# Substitutions in a helical minibinder against an HTH MarR-type domain-containing protein

The binder covers a largely helical surface of its target, an HTH MarR-type domain-containing protein. This surface combines a hydrophobic stripe along the N-terminal helix, a central patch of aromatic and polar residues, and a C-terminal region where acidic side chains border nonpolar ones.

Target sequence: MRRLESEMAILLRRIKCVVAERARAVHPELQPSGYLILAWLTDHGPARATSIVENLDIDKGAVSRLLTHLADLGLITRGPDPADGRATLLSASATAAQRVADATTGLRKRFDDKLGDWPDENLADFVDLLSQYNKALGTTPP

Starting binder sequence (82 residues, four helices): SLERILDELDDLADDVYRDEPRERRRFKRAVRDAREALRRSGGGDSRPVRLAVAGLAAALAIPAARRGNPDAEYILMRVVLM

Predicted starting complex, target first:
């Protein structure tokens, strides 16, 4: 249990580092959470800030600050919603969208190259181990 | 919140494992166990449960990516960045 928890913690830190590296490839001052918003906008097209909050489950105040920073960096654009001219739609800028697409393609290829040969049984065993791990966490010491 | 993330993983498994009912049931059992662990820990952010939830998201991201569905990767990034 301690070794499994330790290895999962290492994995999370490595994934966080990968996201940070990809964010900097888009823009030197881009934070990982800003990259998440940009990547989501690139895949889901123009959206209202409320859709970003709902779909990414990021605190509304944090989304507002991140969007302001993204706008200051020139990574998003704002436009009127054609369905409701009073509403504002947010989009990744053309340059940001291209850089995000390049960064995303590299990550998926790297994962496919390294994990594509994993037997389905190993993934199933990993899921079962996570289930057993969570069952053990609920035990209250006497 | 980890509760919402677990709901999203449960829903996504229906699509990702739509042709693999054994794997769907296995994954949903793991989600249920994580939800139970979170409830027993008081319902707040529990680092051990967060680690397990990230592991579930990572495990789902592989078959989801094969179907062209990026949503498990977004869930994984959200958990990692919490």
């Amino acid at each position: 249990m301690r070794r499994l928890e330790s290895e999962m913690a290492i994995l999370l830190r490595r994934i966080k580092c990968v996201v940070a590296e990809r964010a900097r490839a888009v823009h030197p001052e881009l934070q990982p959470s800003g990259y998440l918003i940009l990547a989501w906008l690139t895949d889901h097209g123009p959206a209202r800030a409320t859709s970003i909050v709902e779909n990414l489950d990021i605190d509304k105040g944090a989304v507002s600050r991140l969007l302001t920073h993204l706008a200051d960096l020139g990574l998003i654009t704002r436009g009127p919603d054609p369905a409701d001219g009073r509403a504002t739609l947010l989009s990744a800028s053309a340059t940001a969208a291209q850089r995000v697409a390049d960064a995303t393609t590299g990550l998926r290829k790297r994962f496919d190259d390294k994990l594509g040969d994993w037997p389905d049984e190993n993934l199933a065993d990993f899921v079962d181990l996570l289930s057993q791990y969570n069952k053990a966490l609920g035990t209250t010491p006497p | 919140s980890l509760e919402r993330i677990l709901d999203e993983l449960d829903d996504l498994a229906d699509d990702v494992y739509r042709d693999e009912p054994r794997e769907r049931r296995r994954f949903k059992r793991a989600v249920r166990d994580a939800r139970e662990a979170l409830r027993r820990s008081g319902g707040g952010d529990s680092r051990p449960v967060r680690l397990a939830v990230a592991g579930l998201a990572a495990a789902l991201a592989i078959p989801a990516a094969r179907r062209g569905n990026p949503d498990a990767e977004y869930i994984l990034m959200r958990v990692v960045l919490m």

All structures and binding effects described here come from computation, not from experiment. Each trial is made from and compared with the reference, meaning the best design so far. Target residues are labelled as such, and all others belong to the binder.

## Trial 1: A52V/P70R/E73R

With A52V/P70R/E73R, predicted binding comes out far weaker than for the starting design, which remains the reference. No reliable complex emerges, so any explanation rests on the old contacts. Glu73 in helix 4 forms a salt bridge with target Arg108, which Pro70 also grazes, and arginines at these positions may replace attraction with repulsion. Valine may also crowd the spot where Ala52 meets target Tyr133.

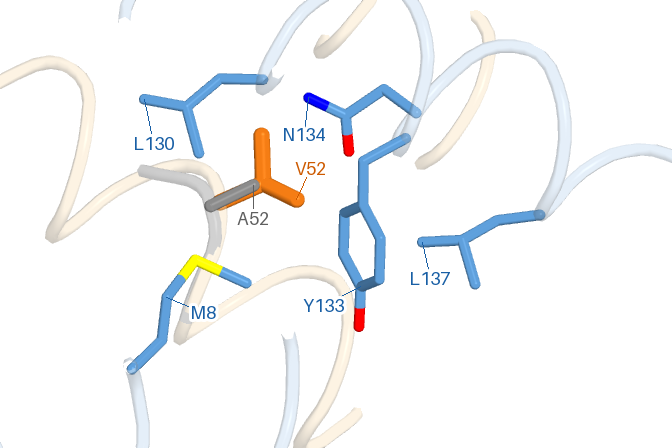
A52V overlaid on the earlier pose, with the old side chain gray, the new one orange, and target residues including Tyr133 and Asn134 blue. Throughout, dashed lines are the polar contacts of just the one model drawn; the description keeps to bonds found in a majority of the models.

## Trial 2: R26Y/R78E

R26Y/R78E is predicted to be strongly unfavorable for binding and is not kept. In the reference, Arg26 in helix 2 pairs with target Asp128, while Arg78 in helix 4 hydrogen-bonds to the backbone of target Asn55 and Leu56. The variant's placement is uncertain, but tyrosine lacks the positive charge, and glutamate's carboxylate cannot donate hydrogen bonds to backbone carbonyls.

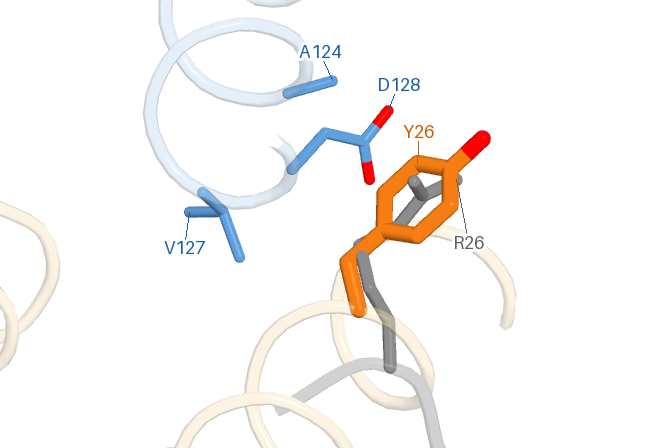
R26Y with target Ala124, Val127 and Asp128.

## Trial 3: I62Y/V80L/L81G

I62Y/V80L/L81G greatly weakens modelled binding, and the reference stands. Ile62 in helix 3 rests against target Leu115 and Leu123, whereas tyrosine only skims that region. In helix 4, Leu80 trades target Ile15 for target Leu12, and Gly81 gives up leucine's contacts with target Lys16 and Pro32. Poorer hydrophobic packing is a plausible cause, and glycine may also loosen the helix end.

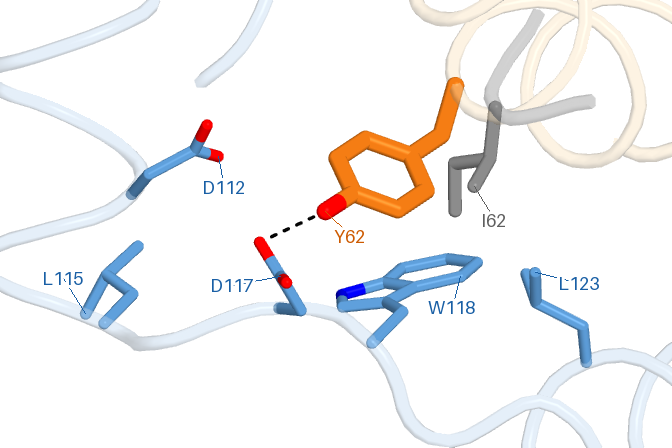
I62Y with target Asp112, Leu115, Trp118 and Leu123.

## Trial 4: I62V/R66E/R78W

In short, the prediction for I62V/R66E/R78W is much worse, and the variant is dropped without yielding a dependable pose. Arg66 in helix 3 forms a salt bridge with target Asp120, which glutamate would probably repel. Valine shortens the hydrophobic side chain at position 62, and tryptophan is unlikely to reproduce the hydrogen bonding of Arg78.

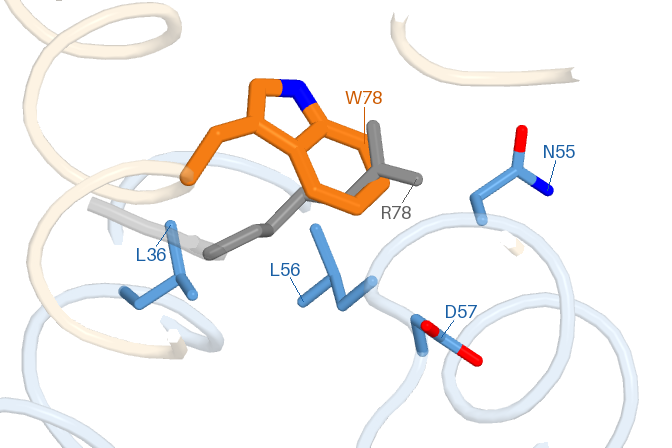
R78W with target Leu36, Asn55, Leu56 and Asp57.

## Trial 5: G55Y/I62H/R78T

With G55Y/I62H/R78T, computed binding is far weaker than for the reference, which is retained. The variant cannot be placed with confidence. Gly55 in helix 3 lies near target Phe126 and Leu130, where a tyrosine ring may not fit. Histidine brings polarity to the nonpolar site of Ile62, and threonine is probably too short to reach the target backbone as Arg78 does.

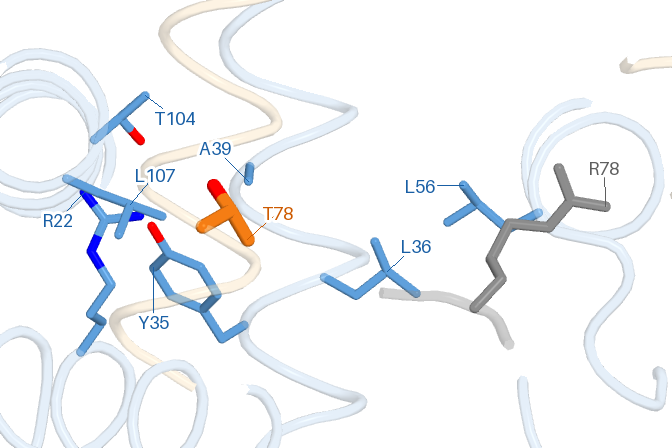
R78T overlaid on the earlier pose, with target Tyr35, Leu36, Ala39 and Leu56.

## Trial 6: A34G/D71S/R78L

The predicted effect of A34G/D71S/R78L is highly unfavorable, so it is set aside. Leu78 makes no lasting contact in place of arginine's hydrogen bonds, and Ser71 loses a marginal contact with target His44. Gly34, like alanine, only brushes target Asn134 but may destabilize helix 2. Packing also shifts elsewhere: Val80 gains target Val19, while Leu51 loses target Leu12.

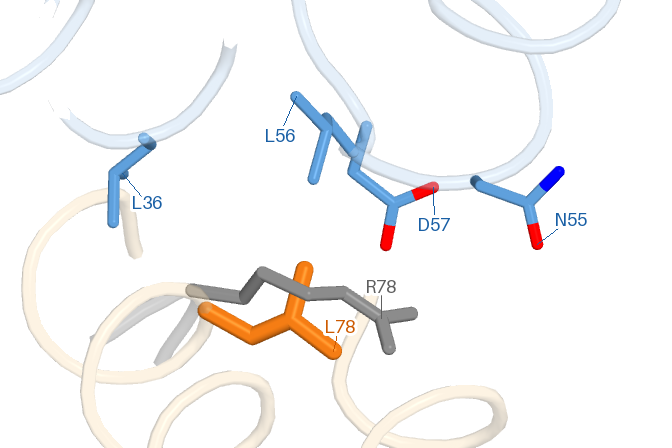
R78L with target Leu36, Asn55, Leu56 and Asp57.

## Trial 7: A34V/R40E

A34V/R40E sharply weakens predicted binding and is not carried forward. In helix 2, Val34 sits more closely against target Asn134 than alanine does, but Glu40 nearly loses arginine's contact with target Gly138. Leu51 and Ala52 also separate from target Ala9 and Tyr133, respectively, suggesting that the changes disturb the seating of helix 3.

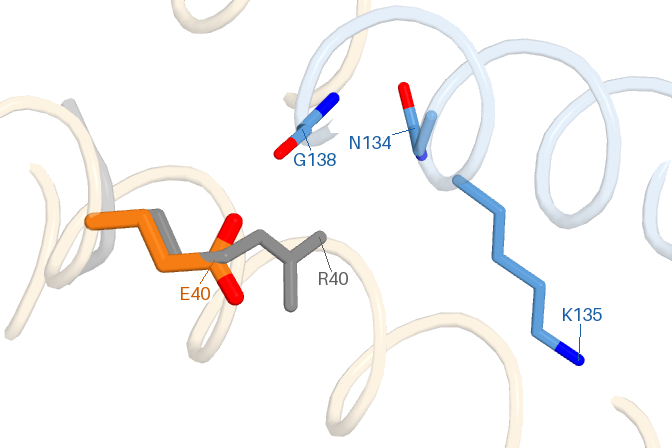
R40E with target Asn134, Lys135 and Gly138.

## Trial 8: L12I/E23F/A52S

In a word, the prediction for L12I/E23F/A52S is better, and this variant becomes the reference. Glu23 in helix 2 scarcely reaches target Ala124, whereas Phe23 lies across target Asp120, Glu121 and Ala124, adding contact and removing a negative charge beside an acidic patch. Ser52 preserves the packing against target Tyr133, and its hydroxyl adds a hydrogen bond to target Asn134.

Nearby, Arg26 gains a salt bridge with target Glu121. Position 12 has no persistent target contact before or after. Phe23 and Ser52 are both plausible contributors, but their effects are not separated.

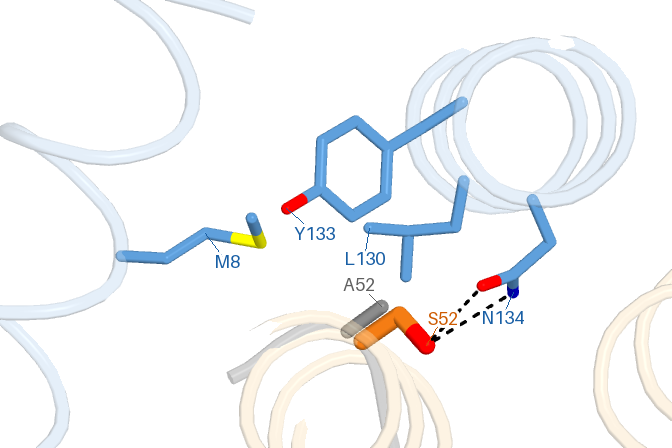
A52S with target Met8, Leu130, Tyr133 and Asn134.

## Trial 9: F23E/L51R/S52A

With F23E/L51R/S52A, modelled binding comes out far weaker, leaving the reference unchanged. No trustworthy pose is obtained. The reversions at positions 23 and 52 remove the ring and hydroxyl just gained. L51R also puts a charge where leucine nestles among target Met8, Ala9 and Leu12, and burying it there is likely to be costly.

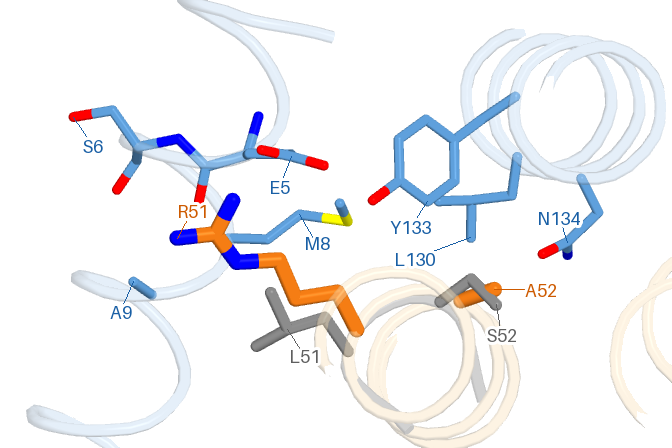
L51R/S52A overlaid on the earlier pose, with target Met8, Ala9, Tyr133 and Asn134.

## Trial 10: R4F/G55S/R78K

R4F/G55S/R78K is computed to be unfavorable and is discarded. Phe4 in helix 1 touches target Asp57 but cannot keep arginine's hydrogen bond to the backbone of target Glu54. Lys78 bonds to the backbone of target Leu56 instead of target Asn55 and lacks arginine's packing against target Leu36 and Leu56. These losses may outweigh the new contacts of Ser55 with target Met8, Phe126 and Leu130.

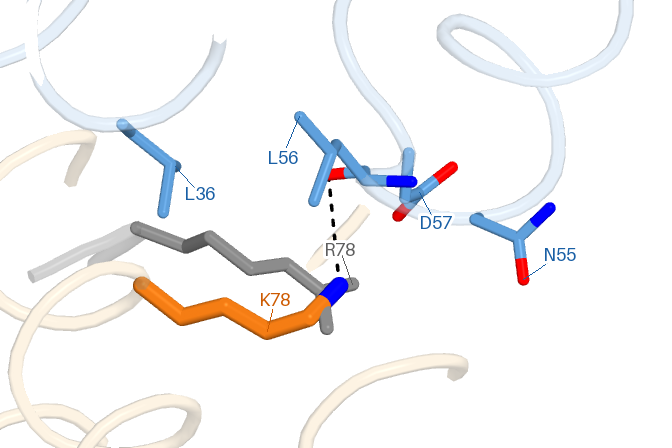
R78K with target Leu36, Asn55, Leu56 and Asp57.

## Trial 11: R50Y/A54V/P63A

R50Y/A54V/P63A improves predicted binding and gives the new reference. Arg50 has no stable target contact and Ala54 only grazes target Leu12, whereas Tyr50 and Val54 both press against that leucine. The ring and the branched side chain probably cover its nonpolar surface more fully. Ala63, like proline, is marginal to target Leu123, so any benefit there may come from a more regular helix 3.

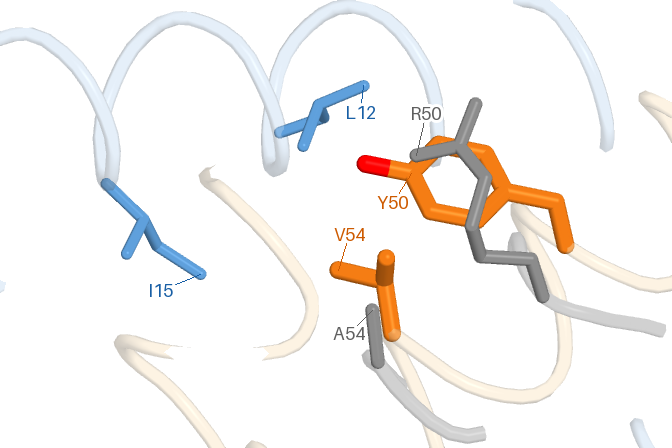
R50Y/A54V with target Leu12 and Ile15.

## Trial 12: E8D/I75V

Put briefly, E8D/I75V is predicted to bind better, and it becomes the reference. Each substitution shortens a side chain, in helices 1 and 4 respectively, and neither position steadily touches the target before or after. Elsewhere, Tyr74 gains contact with target His44, while Arg78 loses its contact with target Leu36 and its bond to target Asn55. The contacts do not explain the improvement.

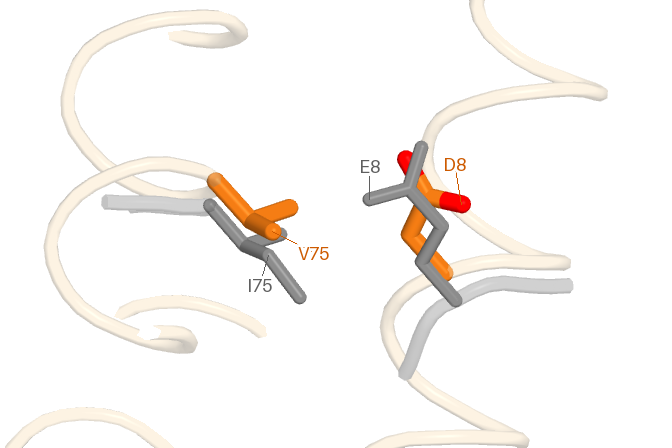
E8D/I75V, with no target residue near enough to be drawn.

## Trial 13: D33N/A37D/L81A

With D33N/A37D/L81A, binding is expected to be weaker than for the reference, which stays in place. In helix 2, Asn33 keeps the hydrogen bond to target Ser131 but loses packing against target Ser131 and Lys135. Asp37 contacts target Leu137 and Gly138 instead of target Asn134. Ala81 no longer reaches target Pro32 and Leu36, consistent with the idea from L81G that this position needs hydrophobic bulk.

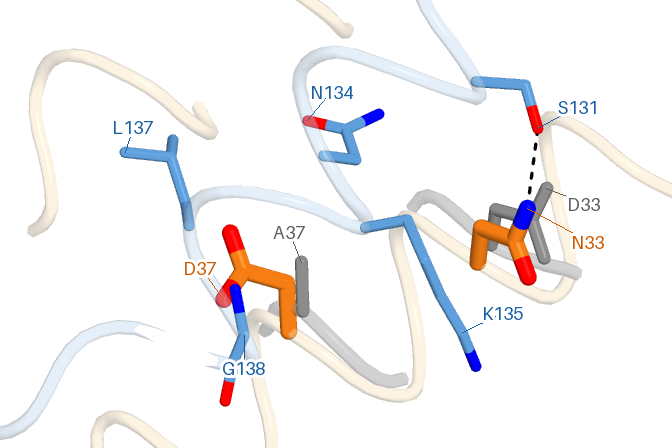
D33N/A37D with target Ser131, Asn134, Lys135, Leu137 and Gly138.

## Trial 14: A30E/A34V

The modelled effect of A30E/A34V is unfavorable, and neither substitution is kept. Ala30 in helix 2 rests on target Ser131. Glu30 hydrogen-bonds to that serine but brings its charge close to target Asp128, which may cancel the benefit. Val34 hardly engages target Asn134, and Ser52 loses contact with target Tyr133. Position 52 loses this contact in both A34V variants, so valine may share responsibility.

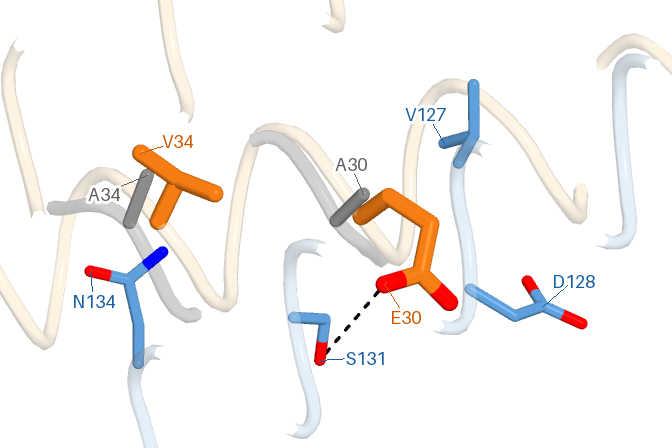
A30E/A34V with target Val127, Asp128, Ser131 and Asn134.

## Trial 15: R26H/R66Q/V80A

R26H/R66Q/V80A weakens computed binding, and the reference holds. Arg26 forms salt bridges with target Glu121, Asp125 and Asp128, whereas His26 hydrogen-bonds only to the last. Gln66 loses arginine's salt bridge with target Asp120 and its bonds to the backbone of target Gly116 and Trp118. Ala80 retains target Ile15 but not target Leu12. A poorer charge match to the acidic patch probably contributes.

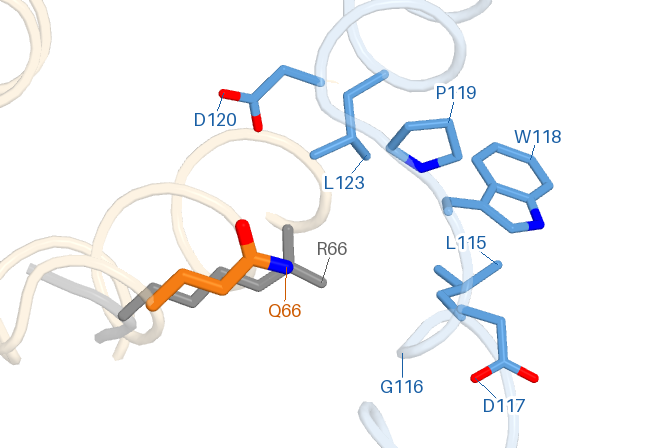
R66Q with target Gly116, Trp118 and Asp120.

## Trial 16: R47S/Y74E/L76E

In sum, the prediction for R47S/Y74E/L76E is far worse, and the variant is rejected. Tyr74 in helix 4 lies against target Ala39, Trp40, Asp43 and His44, hydrogen-bonding to the aspartate and the alanine backbone. Glu74 maintains none of this. Glu76 gains a salt bridge with target Arg22 but replaces leucine with a charged side chain against nonpolar target Ile15. Ser47 loses only a glancing contact with target Ala9, so the glutamates are the likelier cause.

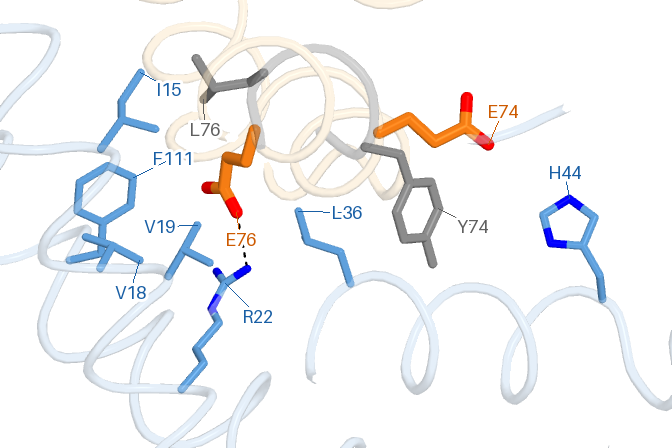
Y74E/L76E with target Ile15, Val19, Arg22 and His44.

## The resulting design

The best design is the trial 12 variant, which carries E8D/L12I/E23F/R50Y/A52S/A54V/P63A/I75V. It is predicted to bind far better than the starting design, and its interface is modelled with confidence.

Final binder sequence: SLERILDDLDDIADDVYRDEPRFRRRFKRAVRDAREALRRSGGGDSRPVYLSVVGLAAALAIAAARRGNPDAEYVLMRVVLM

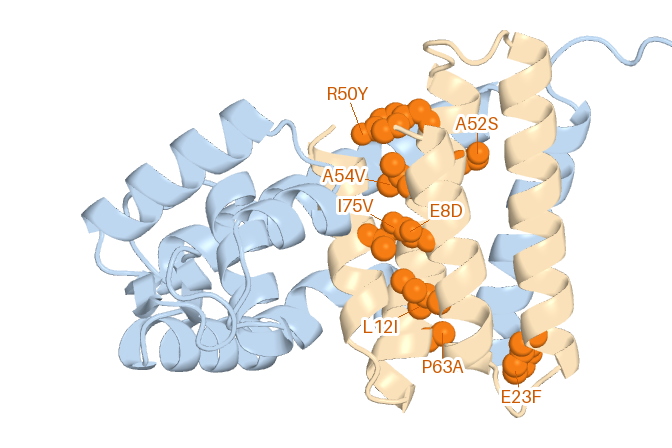
The final complex, with the target pale blue, the binder pale orange, and side chains that differ from the start as orange spheres.

## What the predictions favor

Because substitutions are always tried in groups, preferences at single positions are inferences. Along the target's N-terminal helix, the predictions favor hydrophobic coverage by Tyr50, Leu51, Val54, Leu76 and Val80. At the central patch, they favor the ring and hydroxyl of Tyr74, nonpolar bulk at Leu81, and Arg78 as a hydrogen-bond donor to the target backbone. Every variant that replaces Arg78, even with lysine, is predicted to bind less well.

Against the target's C-terminal region, the predictions favor arginines at positions 26 and 66 facing the acidic residues, an aromatic ring at 23, isoleucine at 62, and a small hydrogen-bonding serine at 52. Negative charge suits position 73, opposite target Arg22 and Arg108.

The predictions disfavor reversing these charge pairings, placing acidic residues at 23 or 30, introducing charge at 51, 74 or 76, and trimming the side chains at 80 and 81.